Student: The site on this bacterial acylphosphatase mixes exposed hydrophobic side chains with charged ones. How can an antibody cover the greasy parts while giving the charges suitable partners? Here are the target and the starting Fv, numbered sequentially along each chain.

Target: MKAFFARVEGRVQGVGFRYSCLQKARALGLVGWVRNTPDGAVEVYAEGPEAALEELARWLHKGPLYAQVLNVEIRPMQPTATHHEFRIAY

Starting design: VH: QVQLVQSGAEVKKPGASVKVSCKASGYTNDLLATHWVRQAPGQGLEWMGRIIFEAGNTKYAPRLQDRVTMTRDTSTSTVYMELSSLRSEDTAVYYCARTFSIDKYYWGQGTTVTVSS VL: DVVMTQSPLSLPVTLGQPASISCKSSQSVTNPHGLIFLNWFQQRPGQSPRRLIYEGSNRSSGVPDRFSGSGSGTDFTLKISRVEAEDVGVYYCMQDFQYPYTFGQGTRLEIK

Predicted complex (target, then binder):
Amino acid sequence: MKAFFARVEGRVQGVGFRYSCLQKARALGLVGWVRNTPDGAVEVYAEGPEAALEELARWLHKGPLYAQVLNVEIRPMQPTATHHEFRIAY
Amino acid sequence: QVQLVQSGAEVKKPGASVKVSCKASGYTNDLLATHWVRQAPGQGLEWMGRIIFEAGNTKYAPRLQDRVTMTRDTSTSTVYMELSSLRSEDTAVYYCARTFSIDKYYWGQGTTVTVSS
Amino acid sequence: DVVMTQSPLSLPVTLGQPASISCKSSQSVTNPHGLIFLNWFQQRPGQSPRRLIYEGSNRSSGVPDRFSGSGSGTDFTLKISRVEAEDVGVYYCMQDFQYPYTFGQGTRLEIK
Repeated sequence: MKAFFARVEGRVQGVGFRYSCLQKARALGLVGWVRNTPDGAVEVYAEGPEAALEELARWLHKGPLYAQVLNVEIRPMQPTATHHEFRIAY
Repeated sequence: QVQLVQSGAEVKKPGASVKVSCKASGYTNDLLATHWVRQAPGQGLEWMGRIIFEAGNTKYAPRLQDRVTMTRDTSTSTVYMELSSLRSEDTAVYYCARTFSIDKYYWGQGTTVTVSS
Repeated sequence: DVVMTQSPLSLPVTLGQPASISCKSSQSVTNPHGLIFLNWFQQRPGQSPRRLIYEGSNRSSGVPDRFSGSGSGTDFTLKISRVEAEDVGVYYCMQDFQYPYTFGQGTRLEIK
């Protein structure tokens, strides 16, 4: 099990990003969360198999149709092993 | 196993520019950031910015953003930091640094840049 | 900018004795979900820095278990349980919670 934290910047709020990320992460069997930040970004925490994490990370660079992703920073993290689903967080 | 190797020392005059390279040897994840950090003589560490190798996207420290440019060359696995309009206060050792795995974080050997008239 | 304040700035220690370094941030570097964006680095004389601790308390590969990190929110501590001669150097905390990333001023550890 591996984990990462990601910060996604651009026109990424109000474009269905969190919902699309939720669907993608669940399809990949990942657990964790996605949230909007007060300063206009989207943050993602994900735990799971390395191959699934790499696929999610590459998807984050694209986002849903109406997103304009300008910046994605991925940080490897120690898994907390406290998550049992992927959810939208606030 | 994996190393960050930086270009050699530079001596520059005020008003010039300097471009420092940082090459990763071995396998690396191109989605991870490479950071640049400098250290003036006898001083602490200052974060300058970072670049993500795959997309080339950057984030700079606000104090430097009008003088610093970071780029990468995908064919050579190399990142560059260029600092323009050099001043004597830019004399420092310049480091690149990055995570290779969760428990491995490496720094380059450092590049000394001296700005003197 | 998040200001990182270390104390003490100079720390003379007798060989074999414990050492403790404080780092305080001007705002929380722990996000609402408990992720900690605080790192500790060691710089031995004449060398590049190396990371000791990430996520507040996790030791990097190859770091002896006499080093430990603790804390959350705004208050963090690096401890060395028994100082060895090789521990001489400057120690920095660093936050990677928000841009620009910032370091503490450094704590110079020396053997008295």

Tutor: We can compare each mutation with the reference, meaning the best design so far. The structures, and every effect on binding described here, come from computation rather than experiment.

Student: The first round is light-chain N31L, in CDR-L1. What happens?

Tutor: Predicted binding is about the same. Asn31 grazes the target's Phe5 and Trp33, while leucine settles against Phe5. That closer hydrophobic contact brings no net benefit, so the start remains the reference.

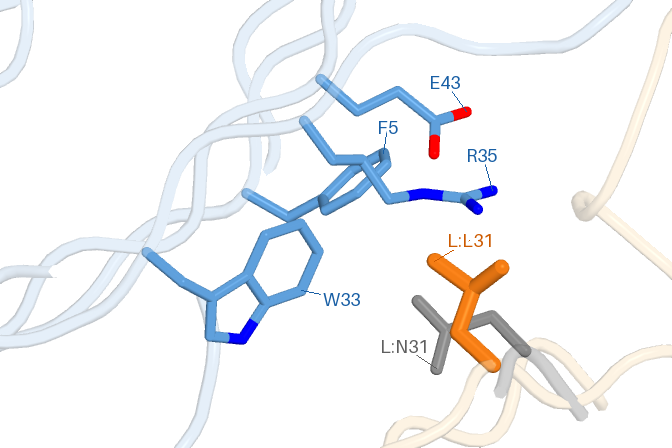
Light-chain N31L near target Phe5, Trp33, Arg35 and Glu43, with the old side chain gray, the new one orange and target residues blue. The close-ups each come from a single predicted structure, whose polar contacts are dashed; the text goes by what most predictions agree on, which may be fewer bonds.

Student: What about light-chain Y54W, in the framework?

Tutor: It gives a large predicted loss. Tyr54 only brushes the target's Gln78, yet with tryptophan the complex cannot be modelled reliably. The larger ring may not fit there, and tyrosine stays.

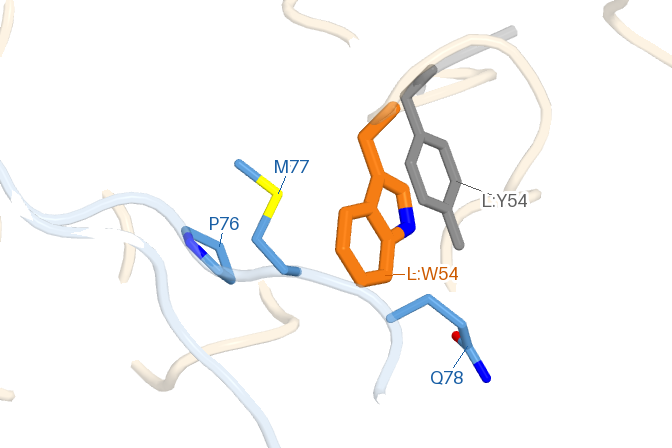
Light-chain Y54W beside target Pro76, Met77 and Gln78.

Student: And heavy-chain K59Y, in CDR-H2?

Tutor: A large predicted loss, so lysine is retained. Lys59 forms a salt bridge with the target's Glu9, and the variant has no dependable placement. Tyrosine removes a charge and adds a bulky ring, and either could be responsible.

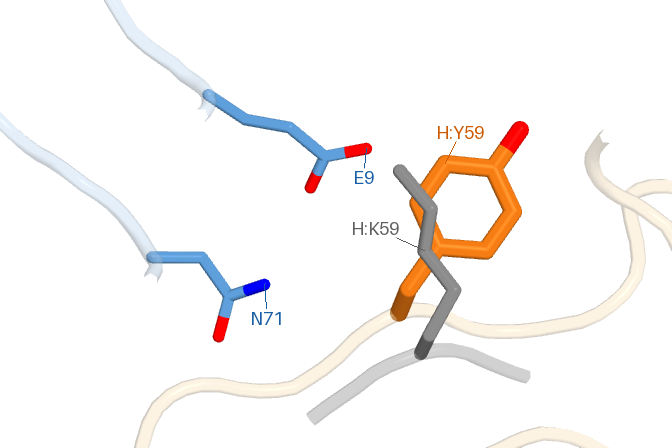
Heavy-chain K59Y with target Glu9 and Asn71.

Student: How does light-chain H33P, in CDR-L1, fare?

Tutor: The prediction hardly moves. His33 rests against the target's Trp33, and proline touches both Trp33 and Arg35. Reaching Arg35 is apparently not enough, and the reference keeps histidine.

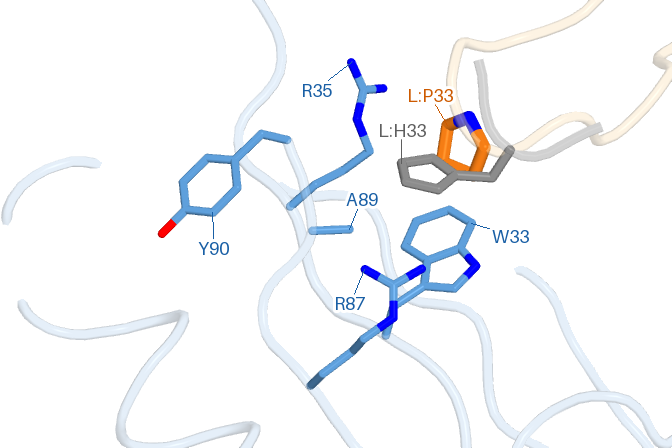
Light-chain H33P among target Trp33, Arg35, Arg87, Ala89 and Tyr90.

Student: What does heavy-chain L32S do in CDR-H1?

Tutor: It causes a large predicted loss. Leu32 lies against the target's Ile74 and Pro76, and with serine no convincing binding arrangement emerges. A small polar side chain probably cannot cover that nonpolar stretch of strand, so leucine stays.

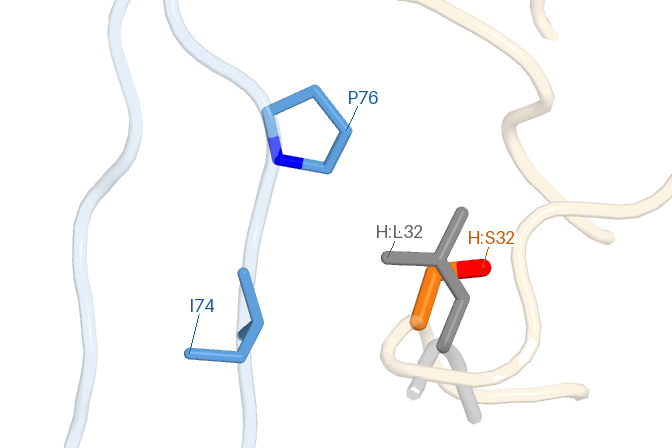
Heavy-chain L32S next to target Ile74 and Pro76.

Student: What comes of light-chain N58Y, in CDR-L2?

Tutor: A large predicted gain, and this becomes the reference. Asn58 scarcely reaches Gln78, in a target loop, whereas tyrosine lies against it. The broad ring plausibly offers the glutamine a surface that the short asparagine cannot.

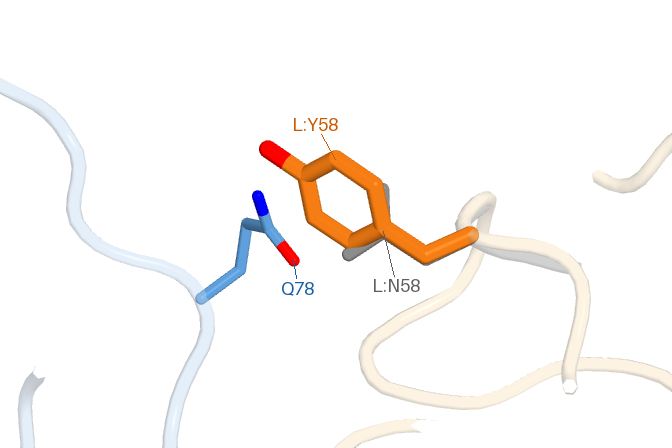
Light-chain N58Y beside target Gln78.

Student: Next is light-chain Y99F, in CDR-L3.

Tutor: Predicted binding holds level. Tyr99 hydrogen-bonds to the target's Glu73, while phenylalanine, lacking the hydroxyl, only skims it. The bond may be dispensable because heavy-chain Arg50 and light-chain Tyr101 also engage that carboxylate. The reference keeps Tyr99.

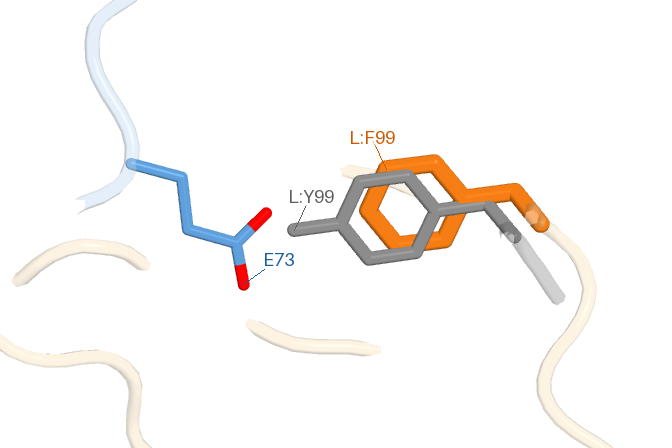
Light-chain Y99F with target Glu73.

Student: And heavy-chain A33K, in CDR-H1?

Tutor: The predicted loss is large, so alanine stays. Ala33 sits just within reach of the target's Glu73, which might seem to invite a positive charge, but the lysine variant cannot be placed with confidence. There may be no room for so long a side chain.

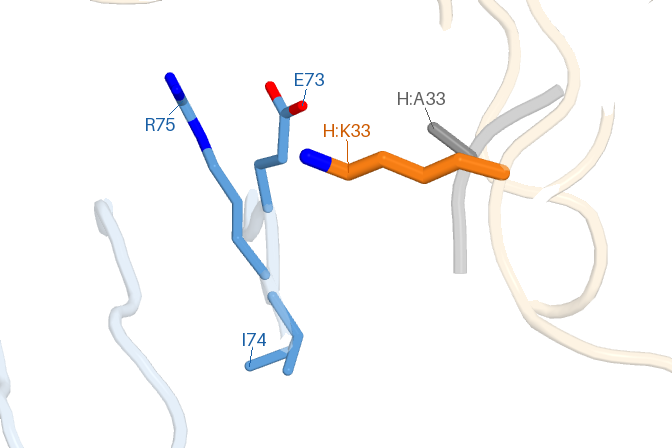
Heavy-chain A33K, laid onto the earlier design's pose, with target Glu73, Ile74 and Arg75.

Student: How about light-chain L35I, in CDR-L1?

Tutor: That brings a predicted loss. Leu35 contacts the target's Phe5, Tyr45 and Met77; isoleucine keeps Phe5 and Met77 but trades Tyr45 for Trp33. Since the two side chains are isomers, this patch seems sensitive to where the branch falls. Leucine remains.

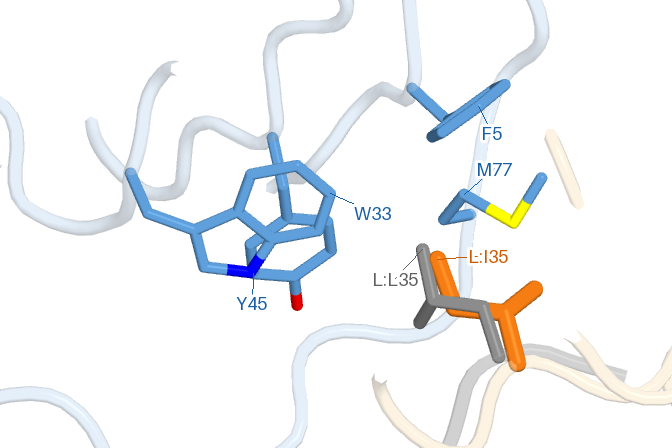
Light-chain L35I among target Phe5, Trp33, Tyr45 and Met77.

Student: What happens with light-chain P32D, in the same loop?

Tutor: No appreciable change is predicted, and proline stays. Its glancing contact with the target's Arg35 becomes a salt bridge with aspartate. The cost of stripping water from both charges may cancel their attraction.

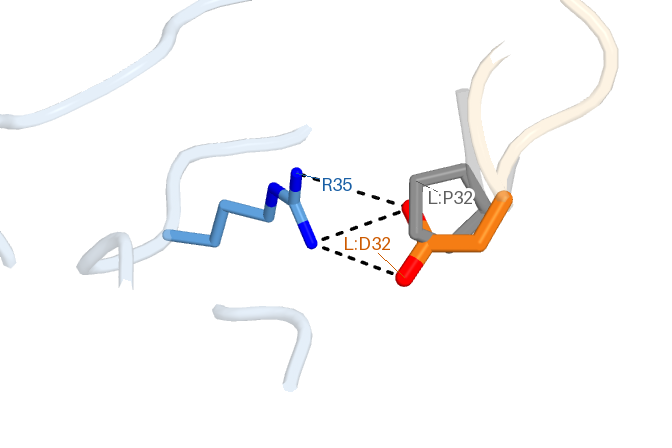
Light-chain P32D near target Arg35.

Student: And heavy-chain N29H, in CDR-H1?

Tutor: This round is a predicted tie. Asn29 makes marginal contact with the target's Glu54, and histidine has no consistent partner. Nearby, heavy-chain Leu31 picks up the target's His61, without net benefit, so the reference stands.

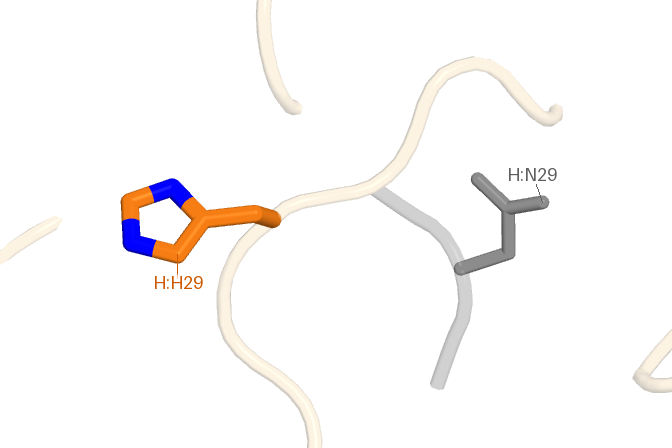
Heavy-chain N29H, with the old binder laid onto the new pose.

Student: What about light-chain F97Y, in CDR-L3?

Tutor: Predicted binding is essentially unchanged. Either ring only grazes the target's Arg75, and the added hydroxyl appears to find no partner on the target. Phenylalanine is kept.

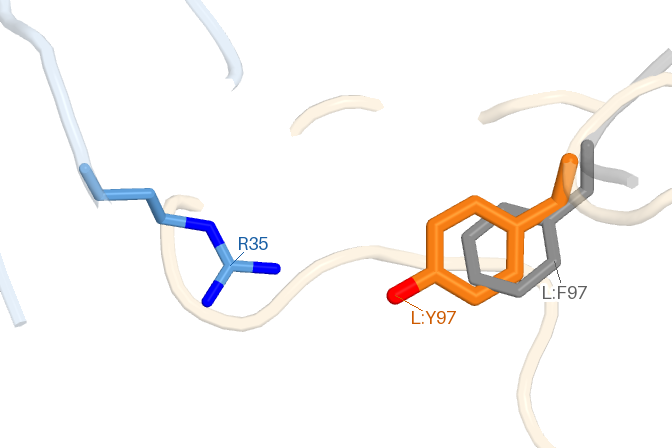
Light-chain F97Y, shown with target Arg35.

Student: How does light-chain Y58I, in CDR-L2, compare?

Tutor: It shows a large predicted loss. Isoleucine still meets the target's Gln78, as tyrosine does, and heavy-chain Leu31 even adds a contact with the target's Ala57, so the contacts alone don't explain it. With both asparagine and isoleucine well behind, tyrosine's reach or flat ring probably matters, and it stays.

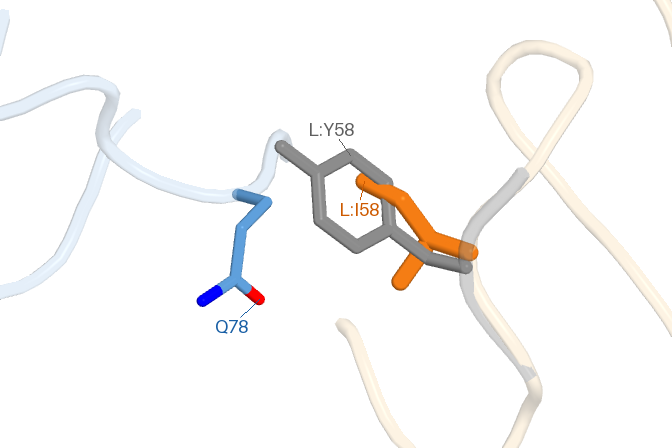
Light-chain Y58I beside target Gln78.

Student: Next is light-chain F37D, in CDR-L1.

Tutor: A large predicted loss follows. Phe37 sits against the target's Phe5 and Arg75, and the aspartate variant yields no trustworthy complex. Although aspartate could in principle pair with arginine, it removes the ring and probably puts a charge against the nonpolar Phe5. Phenylalanine remains.

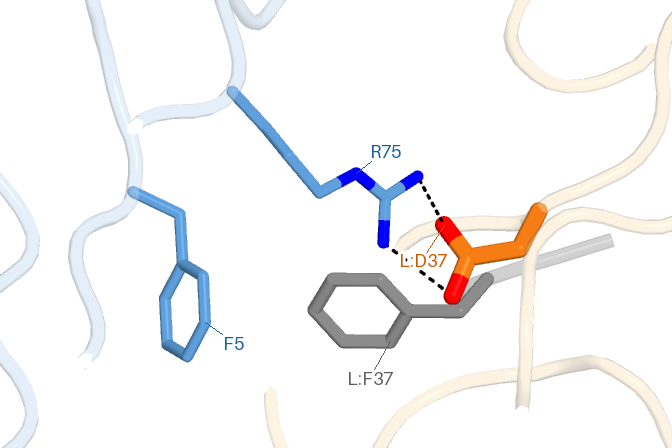
Light-chain F37D with target Phe5 and Arg75.

Student: What does light-chain H33M do in that loop?

Tutor: It produces a large predicted gain and joins Tyr58 in the reference. Where histidine contacts the target's Trp33, methionine spans Trp33, Arg35 and Ala89. Proline also reaches Arg35 without benefit, so the advantage may come from extending to Ala89, or from a flexible nonpolar chain fitting the whole patch more closely.

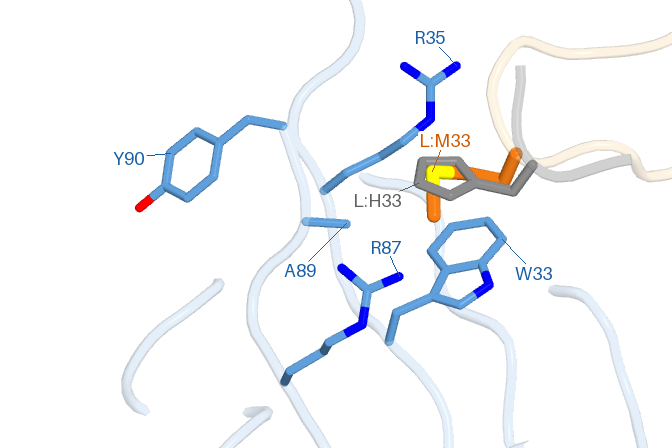
Light-chain H33M among target Trp33, Arg35, Arg87, Ala89 and Tyr90.

Student: And heavy-chain E54Y, in CDR-H2?

Tutor: The prediction comes out even. The glutamate's salt bridge to the target's Arg58 gives way to a tyrosine contact with His61 on the same helix. Heavy-chain Asp30 now pairs with Arg58, which may compensate. The reference keeps glutamate.

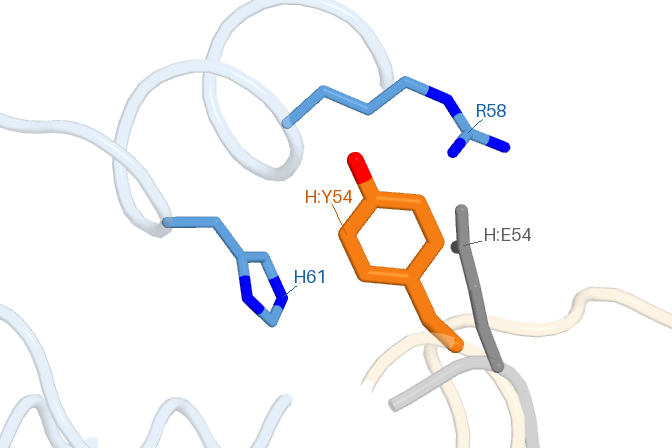
Heavy-chain E54Y near target Arg58 and His61.

Student: What about its neighbour, heavy-chain A55T?

Tutor: Neither a gain nor a loss is predicted, so alanine stays. Ala55 has no stable contact, while threonine hydrogen-bonds to the target's Asn71. Heavy-chain Leu31 also gains contacts with the target's Val72 and Ile74, including a backbone hydrogen bond to the latter. However, heavy-chain Asn57 loses its bond to the target's Leu70 backbone, heavy-chain Lys59 its bridge to Glu9, and light-chain Tyr101 its bond to Glu73. These shifts seem to balance.

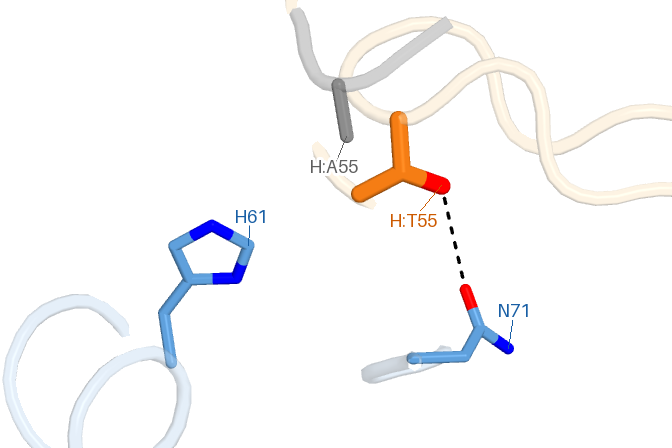
Heavy-chain A55T with target His61 and Asn71.

Student: How does heavy-chain I102V, in CDR-H3, fare?

Tutor: There is a predicted gain, and valine enters the reference. Both residues lie against the target's Pro76 and Met77, while heavy-chain Leu31 gains the target's His61. That contact also appears with heavy-chain N29H without helping, so the cause is unclear. The smaller side chain may let the surfaces settle together more easily.

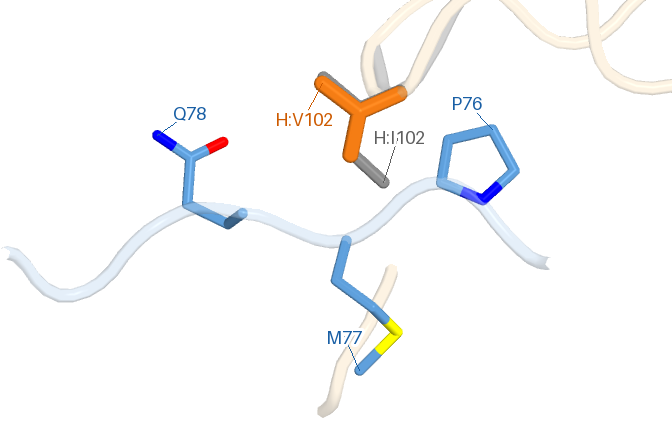
Heavy-chain I102V beside target Pro76, Met77 and Gln78.

Student: Which design comes out best overall?

Tutor: The one carrying light-chain N58Y, light-chain H33M and heavy-chain I102V. It shows a large predicted gain over the start, and its interface is modelled with confidence.

Final design: VH: QVQLVQSGAEVKKPGASVKVSCKASGYTNDLLATHWVRQAPGQGLEWMGRIIFEAGNTKYAPRLQDRVTMTRDTSTSTVYMELSSLRSEDTAVYYCARTFSVDKYYWGQGTTVTVSS VL: DVVMTQSPLSLPVTLGQPASISCKSSQSVTNPMGLIFLNWFQQRPGQSPRRLIYEGSYRSSGVPDRFSGSGSGTDFTLKISRVEAEDVGVYYCMQDFQYPYTFGQGTRLEIK

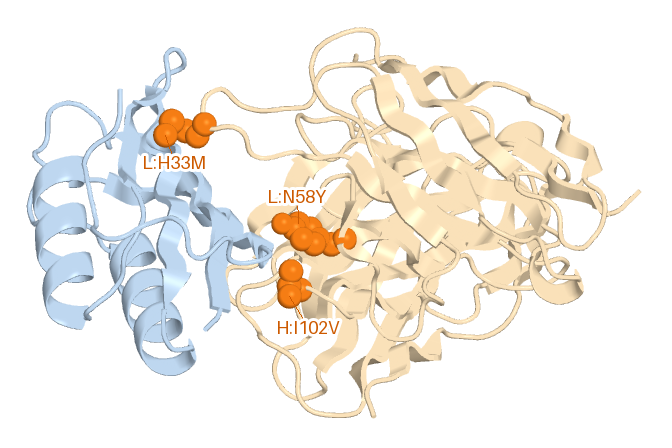
The whole final complex, with the target pale blue, the binder pale orange and the side chains that differ from the start as orange spheres.

Student: So what does this target want from a binder?

Tutor: The predictions favor well-fitted nonpolar and aromatic surfaces. On the light chain, that means methionine at 33 across the target's Trp33, Arg35 and Ala89, tyrosine at 58 against Gln78, and Leu35 and Phe37 around the target's Phe5. On the heavy chain, they favor leucine at 32 over the target's Ile74 and Pro76, and a compact valine at 102 against Pro76 and Met77.

The target's charges have polar partners in the final model. Its Glu73 meets heavy-chain Arg50 and light-chain Tyr99 and Tyr101, its Arg75 meets light-chain Asp96 and Tyr101, and its Arg58 meets heavy-chain Glu54. Of those binder positions, only light-chain 99 and heavy-chain 54 are varied here, and each tolerates its replacement. A new salt bridge from light-chain 32 or hydrogen bond from heavy-chain 55 brings no predicted advantage.

The predictions disfavor small polar or charged replacements at heavy-chain 32 and light-chain 37, and isoleucine at light-chain 35 or 58. They also argue against the bulkier residues tried at heavy-chain 33, heavy-chain 59 and light-chain 54. At this site, a nearby opposite charge seems a poor reason to choose a side chain unless its shape also fits.